# Matching a greasy centre and a charged rim: a three-helix binder on a Salmonella protein

## The chemical problem of the site

The target is a cytoplasmic protein from Salmonella enterica, possibly a single domain of it. The site asks two different things of a binder: its centre is greasy and aromatic, which rewards close nonpolar packing, while its rim carries many acidic groups and a few basic ones, which reward charges of the opposite sign. A small helical binder has to satisfy both at once. Everything said here about structure and binding is inferred by computation and has not been observed in an experiment.

Target sequence: METERKNCLICGFPDVLVLLLDSHNIYQYHCPSCKDYYVTRSFISKISSLKLNEYLPLMNAASPDNKIMCFDYDGVNGIRIFYDDEIES

Starting binder sequence: QQQTAAANAAELEANLESQIKILDAKIKIAEKSKSSSMKQAAKYYKNQRKKYKKFLALQRKQNAKSPPQYSPSFQRLRRQRRQQRRLRQQ

Structure prediction before any mutation:
Amino acid sequence: METERKNCLICGFPDVLVLLLDSHNIYQYHCPSCKDYYVTRSFISKISSLKLNEYLPLMNAASPDNKIMCFDYDGVNGIRIFYDDEIES
Amino acid sequence: QQQTAAANAAELEANLESQIKILDAKIKIAEKSKSSSMKQAAKYYKNQRKKYKKFLALQRKQNAKSPPQYSPSFQRLRRQRRQQRRLRQQ
């Protein structure tokens, strides 16, 4: 399992564990402050241009405890944010 | 696969609507008060409600444009996890 340490994408908490999945197309962040979440590489590249950074903390905080928030950007369909618990961590 | 993504999208919209209703109630209470601290609370709740409403509208617009579905990356990850689970159960 490939991993790295980065600042949390949502809240900036330093040096959080990040799992690199699906040939680095999916990142699973383990943020102690705002809980675990998945993001895709395409979503990361668009977060600033879409000006979503104010909204993401509210979205992740609204997740039920038994679900994990997934932040995705599909170039054809646009922003896709959803819950999922079928993705093993 | 497509119906699972649609169910998760509907659940997310329902939770956003619930958060908006909670904030509506908090705003009503705060606006009945004349205190400056409750005026600040009302402003804060209105700002939060505005953010949830903008995001809900964005989600609805995207879902109306095309049906909710998992991207290829998540489809691959989900297939891989199902196959690994199946192998571990042999």
């Amino acid at each position: 399992m490939e991993t790295e340490r980065k600042n949390c994408l949502i809240c900036g908490f330093p040096d959080v564990l990040v799992l690199l999945l699906d040939s680095h197309n999916i990142y699973q962040y383990h943020c102690p402050s705002c809980k675990d979440y998945y993001v895709t590489r395409s979503f990361i590249s668009k977060i600033s241009s879409l000006k979503l950074n104010e909204y993401l903390p509210l979205m992740n905080a609204a997740s039920p405890d038994n679900k994990i928030m997934c932040f995705d950007y599909d170039g054809v369909n646009g922003i896709r944010i959803f819950y999922d618990d079928e993705i093993e961590s | 696969q497509q119906q699972t993504a649609a169910a998760n999208a509907a659940e997310l919209e329902a939770n956003l609507e619930s958060q908006i209703k909670i904030l509506d109630a908090k705003i009503k209470i705060a606006e009945k008060s004349k205190s400056s601290s409750m005026k600040q609370a009302a402003k804060y709740y209105k700002n939060q409600r505005k953010k949830y409403k903008k995001f809900l509208a964005l989600q609805r617009k995207q879902n109306a444009k095309s049906p909710p579905q998992y991207s290829p990356s998540f489809q691959r990850l989900r297939r891989q996890r199902r196959q690994q689970r199946r192998l571990r159960q042999q």

On the target, Leu58, Met59, Ala61 and Ala62 form a helical patch, and Ile26, Tyr38, Thr40, Cys70, Ile81 and Phe82 lie on strands. Asp22, Asp72, Asp84, Asp85 and Glu86 supply negative charge; Lys67 and Arg80 supply positive charge. The 90-residue binder meets this surface with three helices and the loop between the second and third. Each variant below is built on the running best, which at first is the starting design, and takes its place only if predicted to bind better.

## Helix 2 and the start of helix 3

The first variant is Q48N/Q59F/S73K. In the starting design, binder Gln48 packs on target Leu58, Gln59 hydrogen-bonds to the backbone of Ile81, and Ser73, at the start of helix 3, hydrogen-bonds to Asp22 and packs on Ile26. One would expect the Q48N/Q59F/S73K variant, compared with the running best, to bind the target more tightly. Lys73 now forms a salt bridge with Asp72 and packs on Ile26 and Thr40, whereas Asn48 and Phe59 make only slight contact. The new charge pair may help, but the three replacements are not separated. All three are carried forward.

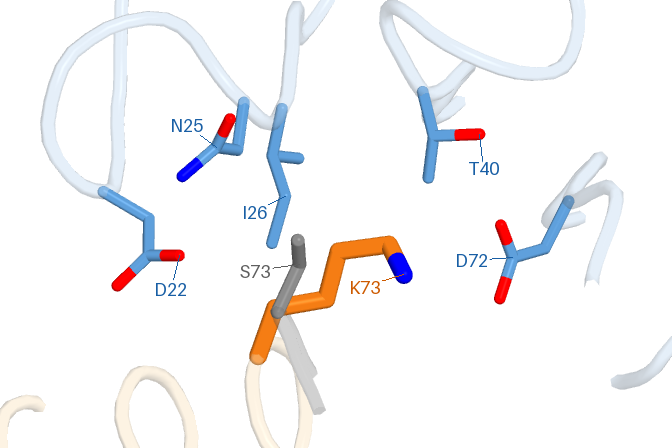
Close-up of S73K, with the old side chain in gray, the new one in orange, and target residues Asp22, Asn25, Ile26, Thr40 and Asp72 in blue. Each close-up shows one of several predicted models, with close polar atoms joined by dashes; some don't hold up in repeat predictions, and the text doesn't count them.

The next variant, F55Y/Y70L/R76K, spans helix 2, the loop and helix 3. Binder Phe55 packs on target Tyr55 and Leu58, Tyr70 packs on Phe82 and hydrogen-bonds to the backbone of Tyr83, and Arg76 pairs with Asp22. If F55Y/Y70L/R76K goes ahead, the running best is predicted to be by far the better binder of the target. Tyr55 of the binder still packs, now on Tyr55, Met59 and Ile81, and Lys76 keeps the salt bridge. Leu70 still covers Phe82 but cannot make the side-chain hydrogen bond, a loss that may contribute. It seems a small change for so large a fall, and the contacts leave much of it unexplained.

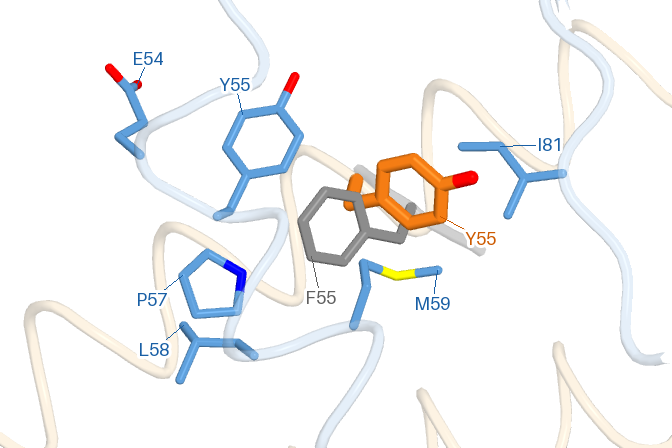
Close-up of F55Y, with target residues Glu54, Tyr55, Pro57, Leu58, Met59 and Ile81.

## The connecting loop and the first helix

Q19N/Y70R/S71D changes helix 1 and two neighbouring loop positions. Gln19 packs on target Ala61, Tyr70 has the Phe82 and Tyr83 contacts just described, and Ser71 lies at the edge of Asp72. Once the Q19N/Y70R/S71D variant is considered, binding of the binder to the target is expected to decrease sharply relative to the running best. Asn19 and Arg70 hold no lasting contact with the target. Asp71 gains a salt bridge with Arg80 but sits near the like charge of Asp72. Losing the aromatic ring at position 70 probably costs nonpolar contact that the new charge pair does not repay.

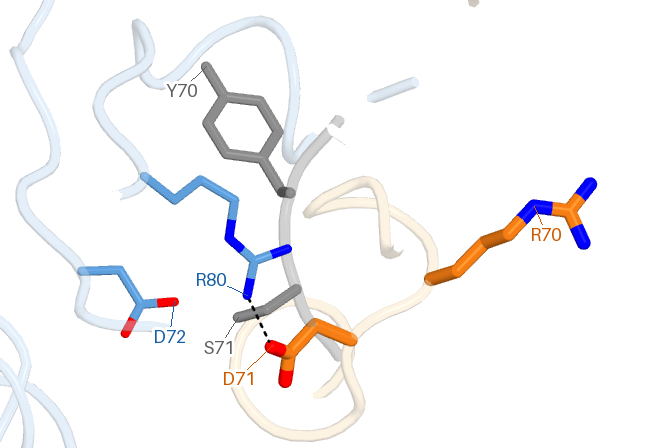
Close-up of Y70R and S71D, with the old binder laid onto the new pose and target residues Asp72 and Arg80 shown.

E11P/Q69N/R76K returns to helix 1. There Glu11 forms a salt bridge with target Lys67 and packs on Pro64, Lys67 and Tyr83. Gln69, in the loop, only grazes Arg80, and Arg76 pairs with Asp22. As long as E11P/Q69N/R76K is included, the binder is predicted to underperform the running best by a wide margin. The modelled complex does not settle into a trustworthy arrangement, so no new contacts can be read from it. Proline disfavours the middle of a helix and also removes the acid facing Lys67, so it is a plausible cause, though not an isolated one.

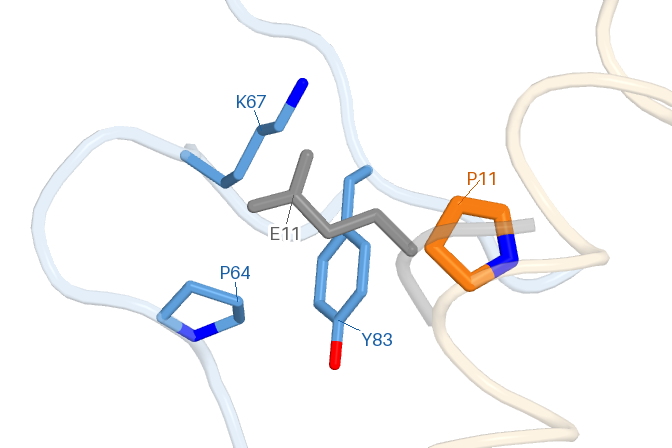
Close-up of E11P, with target residues Pro64, Lys67 and Tyr83.

## The acidic edge and the Lys67 corner

S66D/R78Q/R81Q alters the loop and the far side of helix 3. Ser66 hydrogen-bonds to target Arg80, Arg78 forms salt bridges with Asp84 and Asp85, and Arg81 hydrogen-bonds to Tyr38 and packs on Glu86. One would expect the S66D/R78Q/R81Q variant, compared with the running best, to bind the target far more weakly. Asp66 gains a salt bridge with Arg80 and a hydrogen bond to Asn77. Gln78 keeps only a hydrogen bond to Asp84 and some packing on Ile87, which Gln81 also touches. Removing two positive charges beside an acidic strip is the likelier source of the loss.

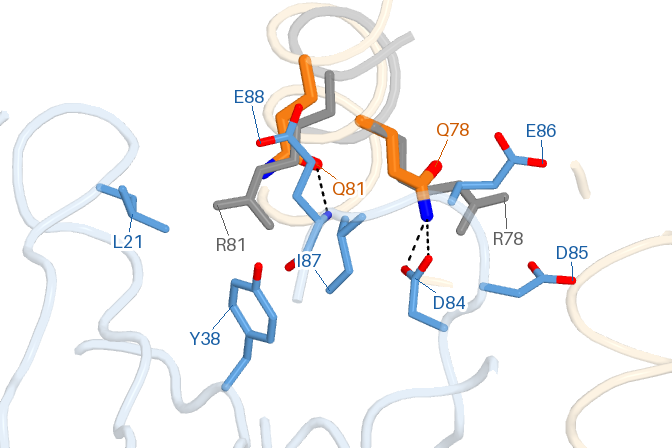
Close-up of R81Q and R78Q, with target residues Leu21, Tyr38, Asp84, Asp85, Glu86, Ile87 and Glu88.

E11Q/Q69W/R85A tests the Lys67 corner with a milder change. Glu11 still has its salt bridge with Lys67 and its packing on Pro64, Lys67 and Tyr83; Gln69 and Arg85 have only slight contact, with Arg80 and Glu86 respectively. If E11Q/Q69W/R85A goes ahead, the running best is predicted to remain much the better binder of the target. Gln11 stays against Lys67 and Tyr83 but, being neutral, cannot form the salt bridge. Trp69 rests on Asp74, and Ala85 reaches nothing. The lost charge pair is a reasonable explanation, with the other two replacements as possible contributors.

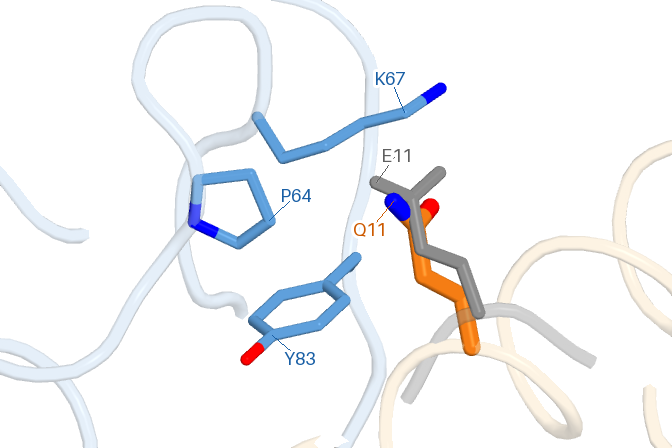
Close-up of E11Q, with target residues Pro64, Lys67 and Tyr83.

## The helical patch from Leu58 to Ala62

Q19Y/K32A/Y52L places two changes near the target's helical patch. Gln19 packs on Ala61; Tyr52, on helix 2, hydrogen-bonds to the backbone of Pro57 and packs on Pro57 and Ala61; Lys32 is away from the target. Once the Q19Y/K32A/Y52L variant is considered, binding of the binder to the target is expected to increase relative to the running best. Tyr19 packs on both Ala61 and Ala62, and Leu52 packs on target Leu58. A broad ring over two small alanines may add useful nonpolar contact, although the gain belongs to the set. These replacements join the running best.

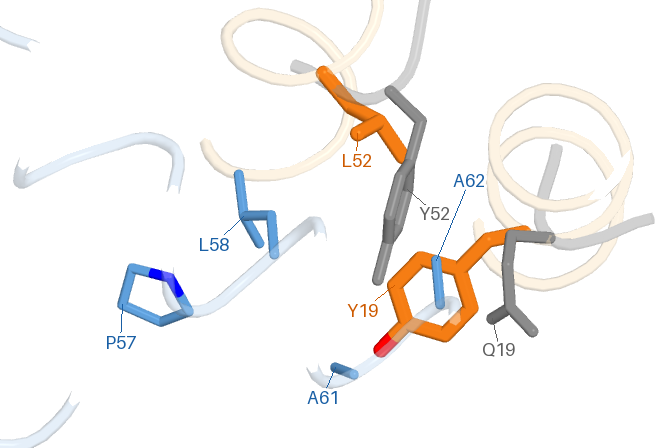
Close-up of Y52L and Q19Y, with target residues Pro57, Leu58, Ala61 and Ala62.

L16K/L58E/S66T puts charge at two greasy positions. Binder Leu16 packs on Met59, binder Leu58 packs on Ile79, and Ser66 hydrogen-bonds to Asn77 and Arg80, with a further hydrogen bond from its own backbone to Arg80. As long as L16K/L58E/S66T is included, the binder is predicted to fall far short of the running best. Lys16 stays on Met59 and gains hydrogen bonds to the backbone of Met59 and Ala61. Glu58 loses Ile79 altogether, and Thr66 keeps the backbone bond while packing on Asn77. Charge placed in nonpolar surroundings probably costs more than the new hydrogen bonds return.

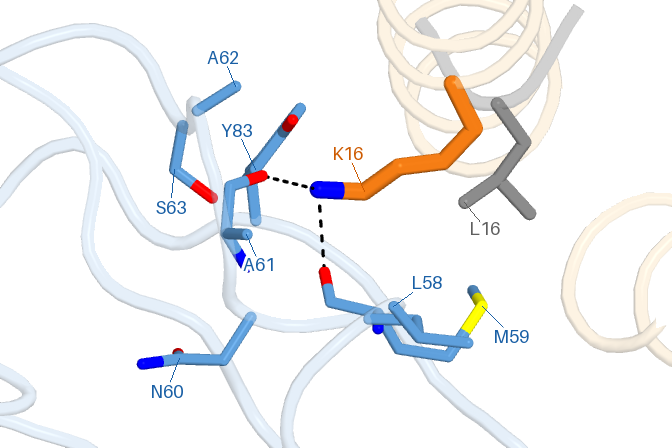
Close-up of L16K, with target residues Leu58, Met59, Asn60, Ala61, Ala62, Ser63 and Tyr83.

## From Tyr83 across to the acidic strip

N15D/K51L/K73S touches all three helices. Asn15 hydrogen-bonds to target Tyr83, Lys51 packs on Glu54, Tyr55 and Leu58, and Lys73 has its salt bridge with Asp72 and its packing on Ile26 and Thr40. One would expect the N15D/K51L/K73S variant, compared with the running best, to bind the target more tightly. Asp15 keeps the hydrogen bond and packs on Pro64 and Tyr83. Leu51 touches the same three residues as before, and Ser73 hydrogen-bonds to Asp22 while still packing on Ile26. A nonpolar side chain may suit Tyr55 and Leu58 better than lysine does, but no single replacement can take the credit. All three are kept, which restores the original serine at position 73.

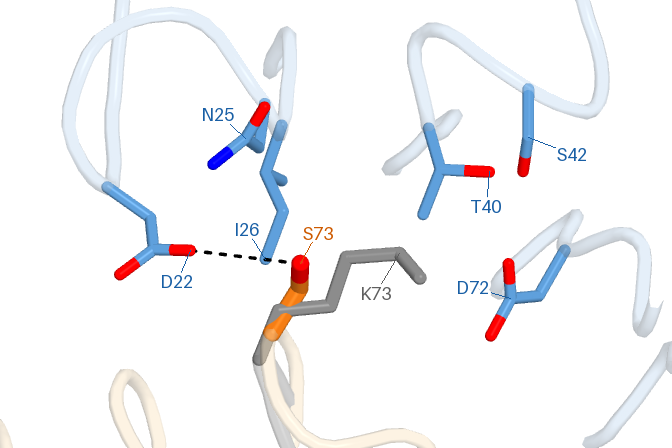
Close-up of K73S, with target residues Asp22, Asn25, Ile26, Thr40, Ser42 and Asp72.

Q3S/R78L/R82L removes two positive charges from helix 3. Arg78 forms salt bridges with Asp85 and Glu86, Arg82 forms one with Glu86, and Gln3, near the binder's start, just reaches Asp85. If Q3S/R78L/R82L goes ahead, the running best is predicted to be the better binder of the target, by a plain rather than a large margin. None of the three new side chains holds a lasting contact. Leucine cannot pair with acidic groups, so the loss of these salt bridges is the natural explanation.

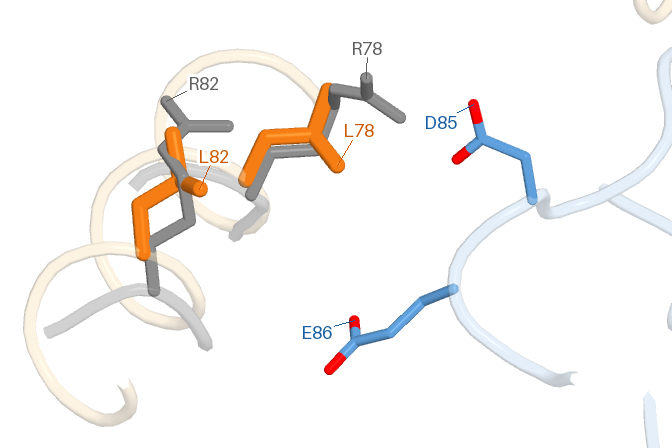
Close-up of R78L and R82L, with target residues Asp85 and Glu86.

## Helix 1, helix 2 and the end of the loop

E11Y/N48T/S66Q comes back to Lys67. Glu11 pairs with it and packs on Tyr83, Asn48 packs on target Leu58, and Ser66 packs on Asn77 while its backbone hydrogen-bonds to Arg80. Once the E11Y/N48T/S66Q variant is considered, binding of the binder to the target is expected to drop far below that of the running best. Tyr11 packs on Lys67 and Tyr83, Thr48 retains Leu58, and Gln66 hydrogen-bonds to Asn77 without the backbone bond to Arg80. The aromatic ring fills space at position 11 but cannot replace the acid's charge, which may explain part of the fall.

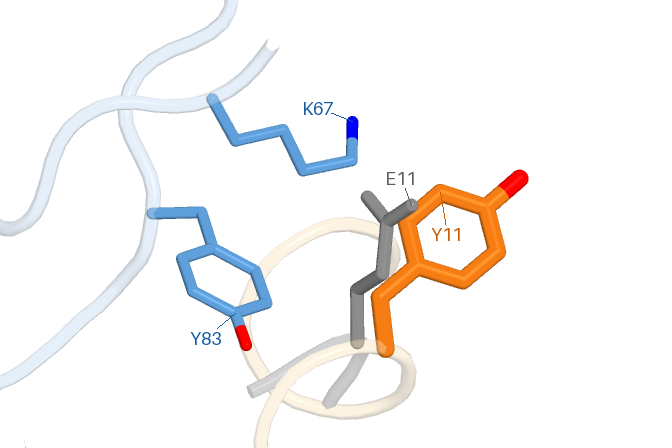
Close-up of E11Y, with target residues Lys67 and Tyr83.

D15G/K65R/R81S combines a helix 1 change with two others. Asp15 packs on Pro64 and Tyr83 and hydrogen-bonds to Tyr83; Lys65 brushes Val76, and Arg81 brushes Tyr38 and Ile87. As long as D15G/K65R/R81S is included, the binder is predicted to trail the running best by a wide margin. Gly15 has no side chain with which to hold Pro64 or Tyr83. Arg65 still makes only light contact, while Ser81 packs on Ile87 and hydrogen-bonds to the backbone of Glu88. The empty space at position 15 is the clearest loss, and glycine also tends to loosen a helix.

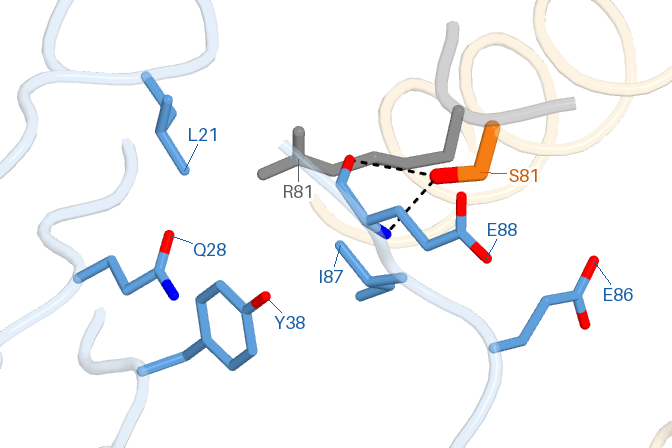
Close-up of R81S, with target residues Leu21, Gln28, Tyr38, Glu86, Ile87 and Glu88.

Y19I/N48Q/K65P changes one residue on helix 1 and two on helix 2, with N48Q restoring the starting residue. Tyr19 packs on Ala61 and Ala62, Asn48 packs on target Leu58, and Lys65 makes slight contact with Val76. One would expect the Y19I/N48Q/K65P variant, compared with the running best, to bind the target far more weakly. The model gives no reliable placement of the binder, so the new side chains cannot be assigned contacts. Proline within helix 2 is a likely disturbance, but the other two replacements are not cleared.

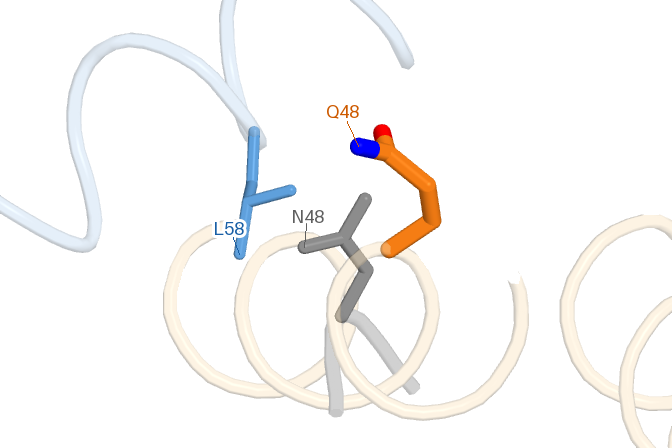
Close-up of N48Q, with the variant laid onto the earlier design's pose and target residue Leu58 shown.

## Helix 3 over the strands

Q3S/P68A/L77A trims three side chains. Leu77 packs on target Leu21, Ile26 and Tyr38, Pro68 packs on Arg80, and Gln3 lightly meets Asp85. If Q3S/P68A/L77A goes ahead, the running best is predicted to outperform it by far. Ala77 barely reaches Ile26, Ala68 has only a trace of contact with Arg80, and Ser3 has none that lasts. The much smaller side chain at position 77 probably leaves nonpolar surface uncovered.

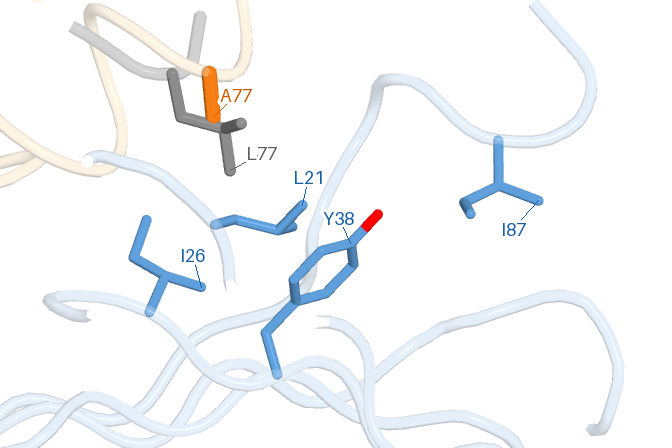
Close-up of L77A, with target residues Leu21, Ile26, Tyr38 and Ile87.

A5M/F74I/R76M concerns the most deeply engaged residue of helix 3. Phe74 packs on Ile26, Tyr38, Thr40, Cys70, Asp72 and Phe82; Arg76 packs on and pairs with Asp22; Ala5, on helix 1, lightly touches Phe82. Once the A5M/F74I/R76M variant is considered, binding of the binder to the target is expected to decrease greatly relative to the running best. Met5 gains packing on Arg80 and Phe82. Ile74 keeps only Thr40, Asp72 and Phe82, and Met76 hardly touches Asp22. The loss of an aromatic ring and of a charge pair together offers a sensible reason.

L16S/N63Q/R78E reverses a charge on helix 3. Arg78 forms salt bridges with Asp85 and Glu86, Leu16 packs on Met59, and Asn63 skims Arg80. As long as L16S/N63Q/R78E is included, the binder is predicted to perform far worse than the running best. Glu78 remains near Asp85 and Glu86 but only skirts them, Ser16 loses Met59, and Gln63 behaves much as Asn63 did. An acid facing acids should repel, and the small polar serine may add to the cost.

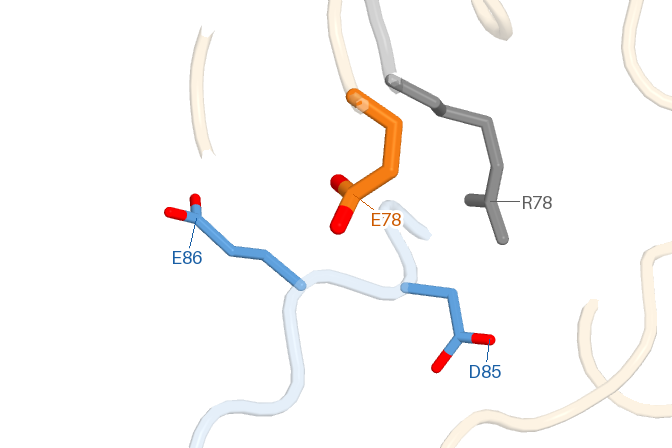
Close-up of R78E, with target residues Asp85 and Glu86.

## Position 74 and its surroundings

K54S/S66N/F74M offers Phe82 a flexible side chain in place of a ring. Phe74 has the six contacts listed above, Lys54 lightly touches target Tyr55, and Ser66 packs on Asn77 and hydrogen-bonds through its backbone to Arg80. One would expect the K54S/S66N/F74M variant, compared with the running best, to bind the target more weakly, though not drastically so. Met74 packs on Cys70 and Phe82 alone. Asn66 keeps both of serine's contacts, and Ser54 has none. Methionine is nonpolar but not aromatic, which may be why it covers this pocket less fully.

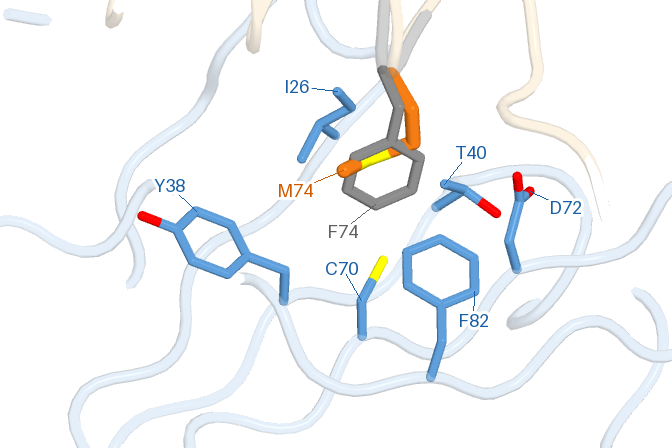
Close-up of F74M, with target residues Ile26, Tyr38, Thr40, Cys70, Asp72 and Phe82.

Q3S/L51I/R81Y includes a subtle change on helix 2. Leu51 packs on Glu54, Tyr55 and Leu58 of the target, Arg81 lightly touches Tyr38 and Ile87, and Gln3 sits at the fringe of Asp85. If Q3S/L51I/R81Y goes ahead, the running best is predicted to be the stronger binder of the target by a large margin. Yet Ile51 keeps all three contacts, Tyr81 packs on Ile87, and Ser3 loses little. The contacts do not account for so large a fall.

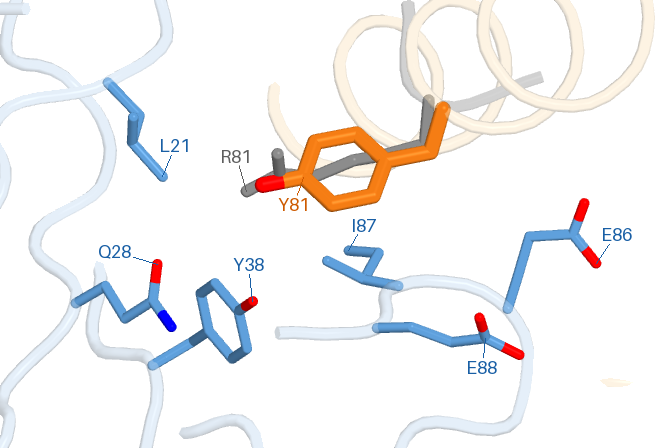
Close-up of R81Y, with target residues Leu21, Gln28, Tyr38, Glu86, Ile87 and Glu88.

T4S/I22K/F74M brings methionine to position 74 in different company. Phe74 again has its six contacts, while Thr4 and Ile22 have no lasting contact with the target. Once the T4S/I22K/F74M variant is considered, binding of the binder to the target is expected to decrease markedly relative to the running best. Met74 now packs on Ile26, Thr40 and Cys70, and neither Ser4 nor Lys22 reaches the target. Poorer filling of the aromatic pocket again fits, but the interface cannot show what the other two replacements contribute.

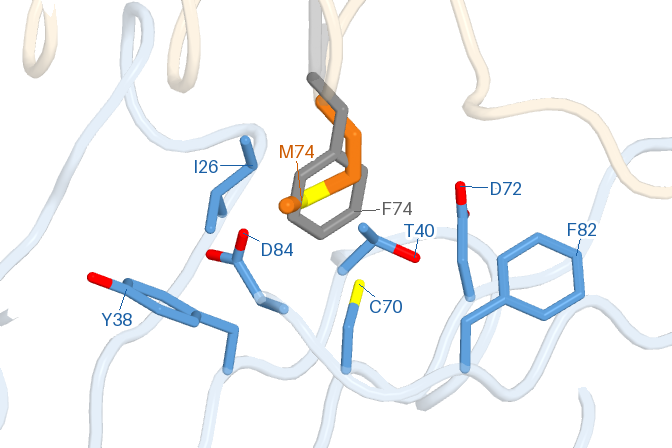
Close-up of F74M, with target residues Ile26, Tyr38, Thr40, Cys70, Asp72, Phe82 and Asp84.

## The overall best design

The overall best is the design that the N15D/K51L/K73S variant established. It is predicted to bind far better than the starting design, with a confidently modelled interface. It differs from the start by Q48N, Q59F, Q19Y, K32A, Y52L, N15D and K51L.

Final binder sequence: QQQTAAANAAELEADLESYIKILDAKIKIAEASKSSSMKQAAKYYKNNRKLLKKFLALFRKQNAKSPPQYSPSFQRLRRQRRQQRRLRQQ

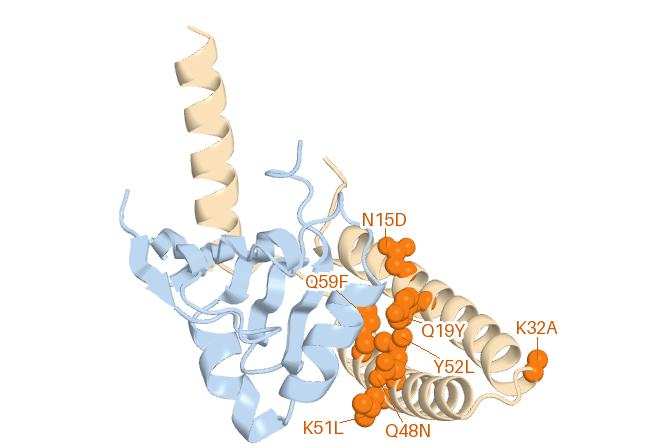
The whole final complex, with the target in pale blue, the binder in pale orange, and the side chains that differ from the start as orange spheres.

## What this target wants from a binder

The predictions favor a large aromatic side chain at binder position 74, over target Ile26, Tyr38, Cys70 and Phe82. Isoleucine and methionine there both keep fewer contacts, and every variant carrying them is predicted to be weaker. Leucine at position 77 supports the same greasy surface. Tyrosine at position 70 adds cover for Phe82; leucine and arginine there appear only in weaker variants.

Around this centre, charge should be complementary. Arginine at position 78 suits the acidic strip of Asp85 and Glu86, and neutral or acidic replacements are all predicted to lose. Arginine at 82 and 76 plays a similar part toward Glu86 and Asp22, though lysine at 76 also keeps its salt bridge, so the losses seen with it may come from its companions. Glutamate at position 11 answers Lys67; glutamine, tyrosine and proline all come out worse.

Against the helical patch, the predictions favor leucine at positions 16 and 51 and tyrosine at 19, while aspartate at 15 serves Tyr83. Position 73 is less decided, since lysine and serine each arrive in an improved variant. What to avoid is proline within a helix, charge on greasy positions, acid facing acid, and small side chains where packing is needed. Because replacements always came in threes, these remain preferences drawn from combinations, not measured effects of single residues.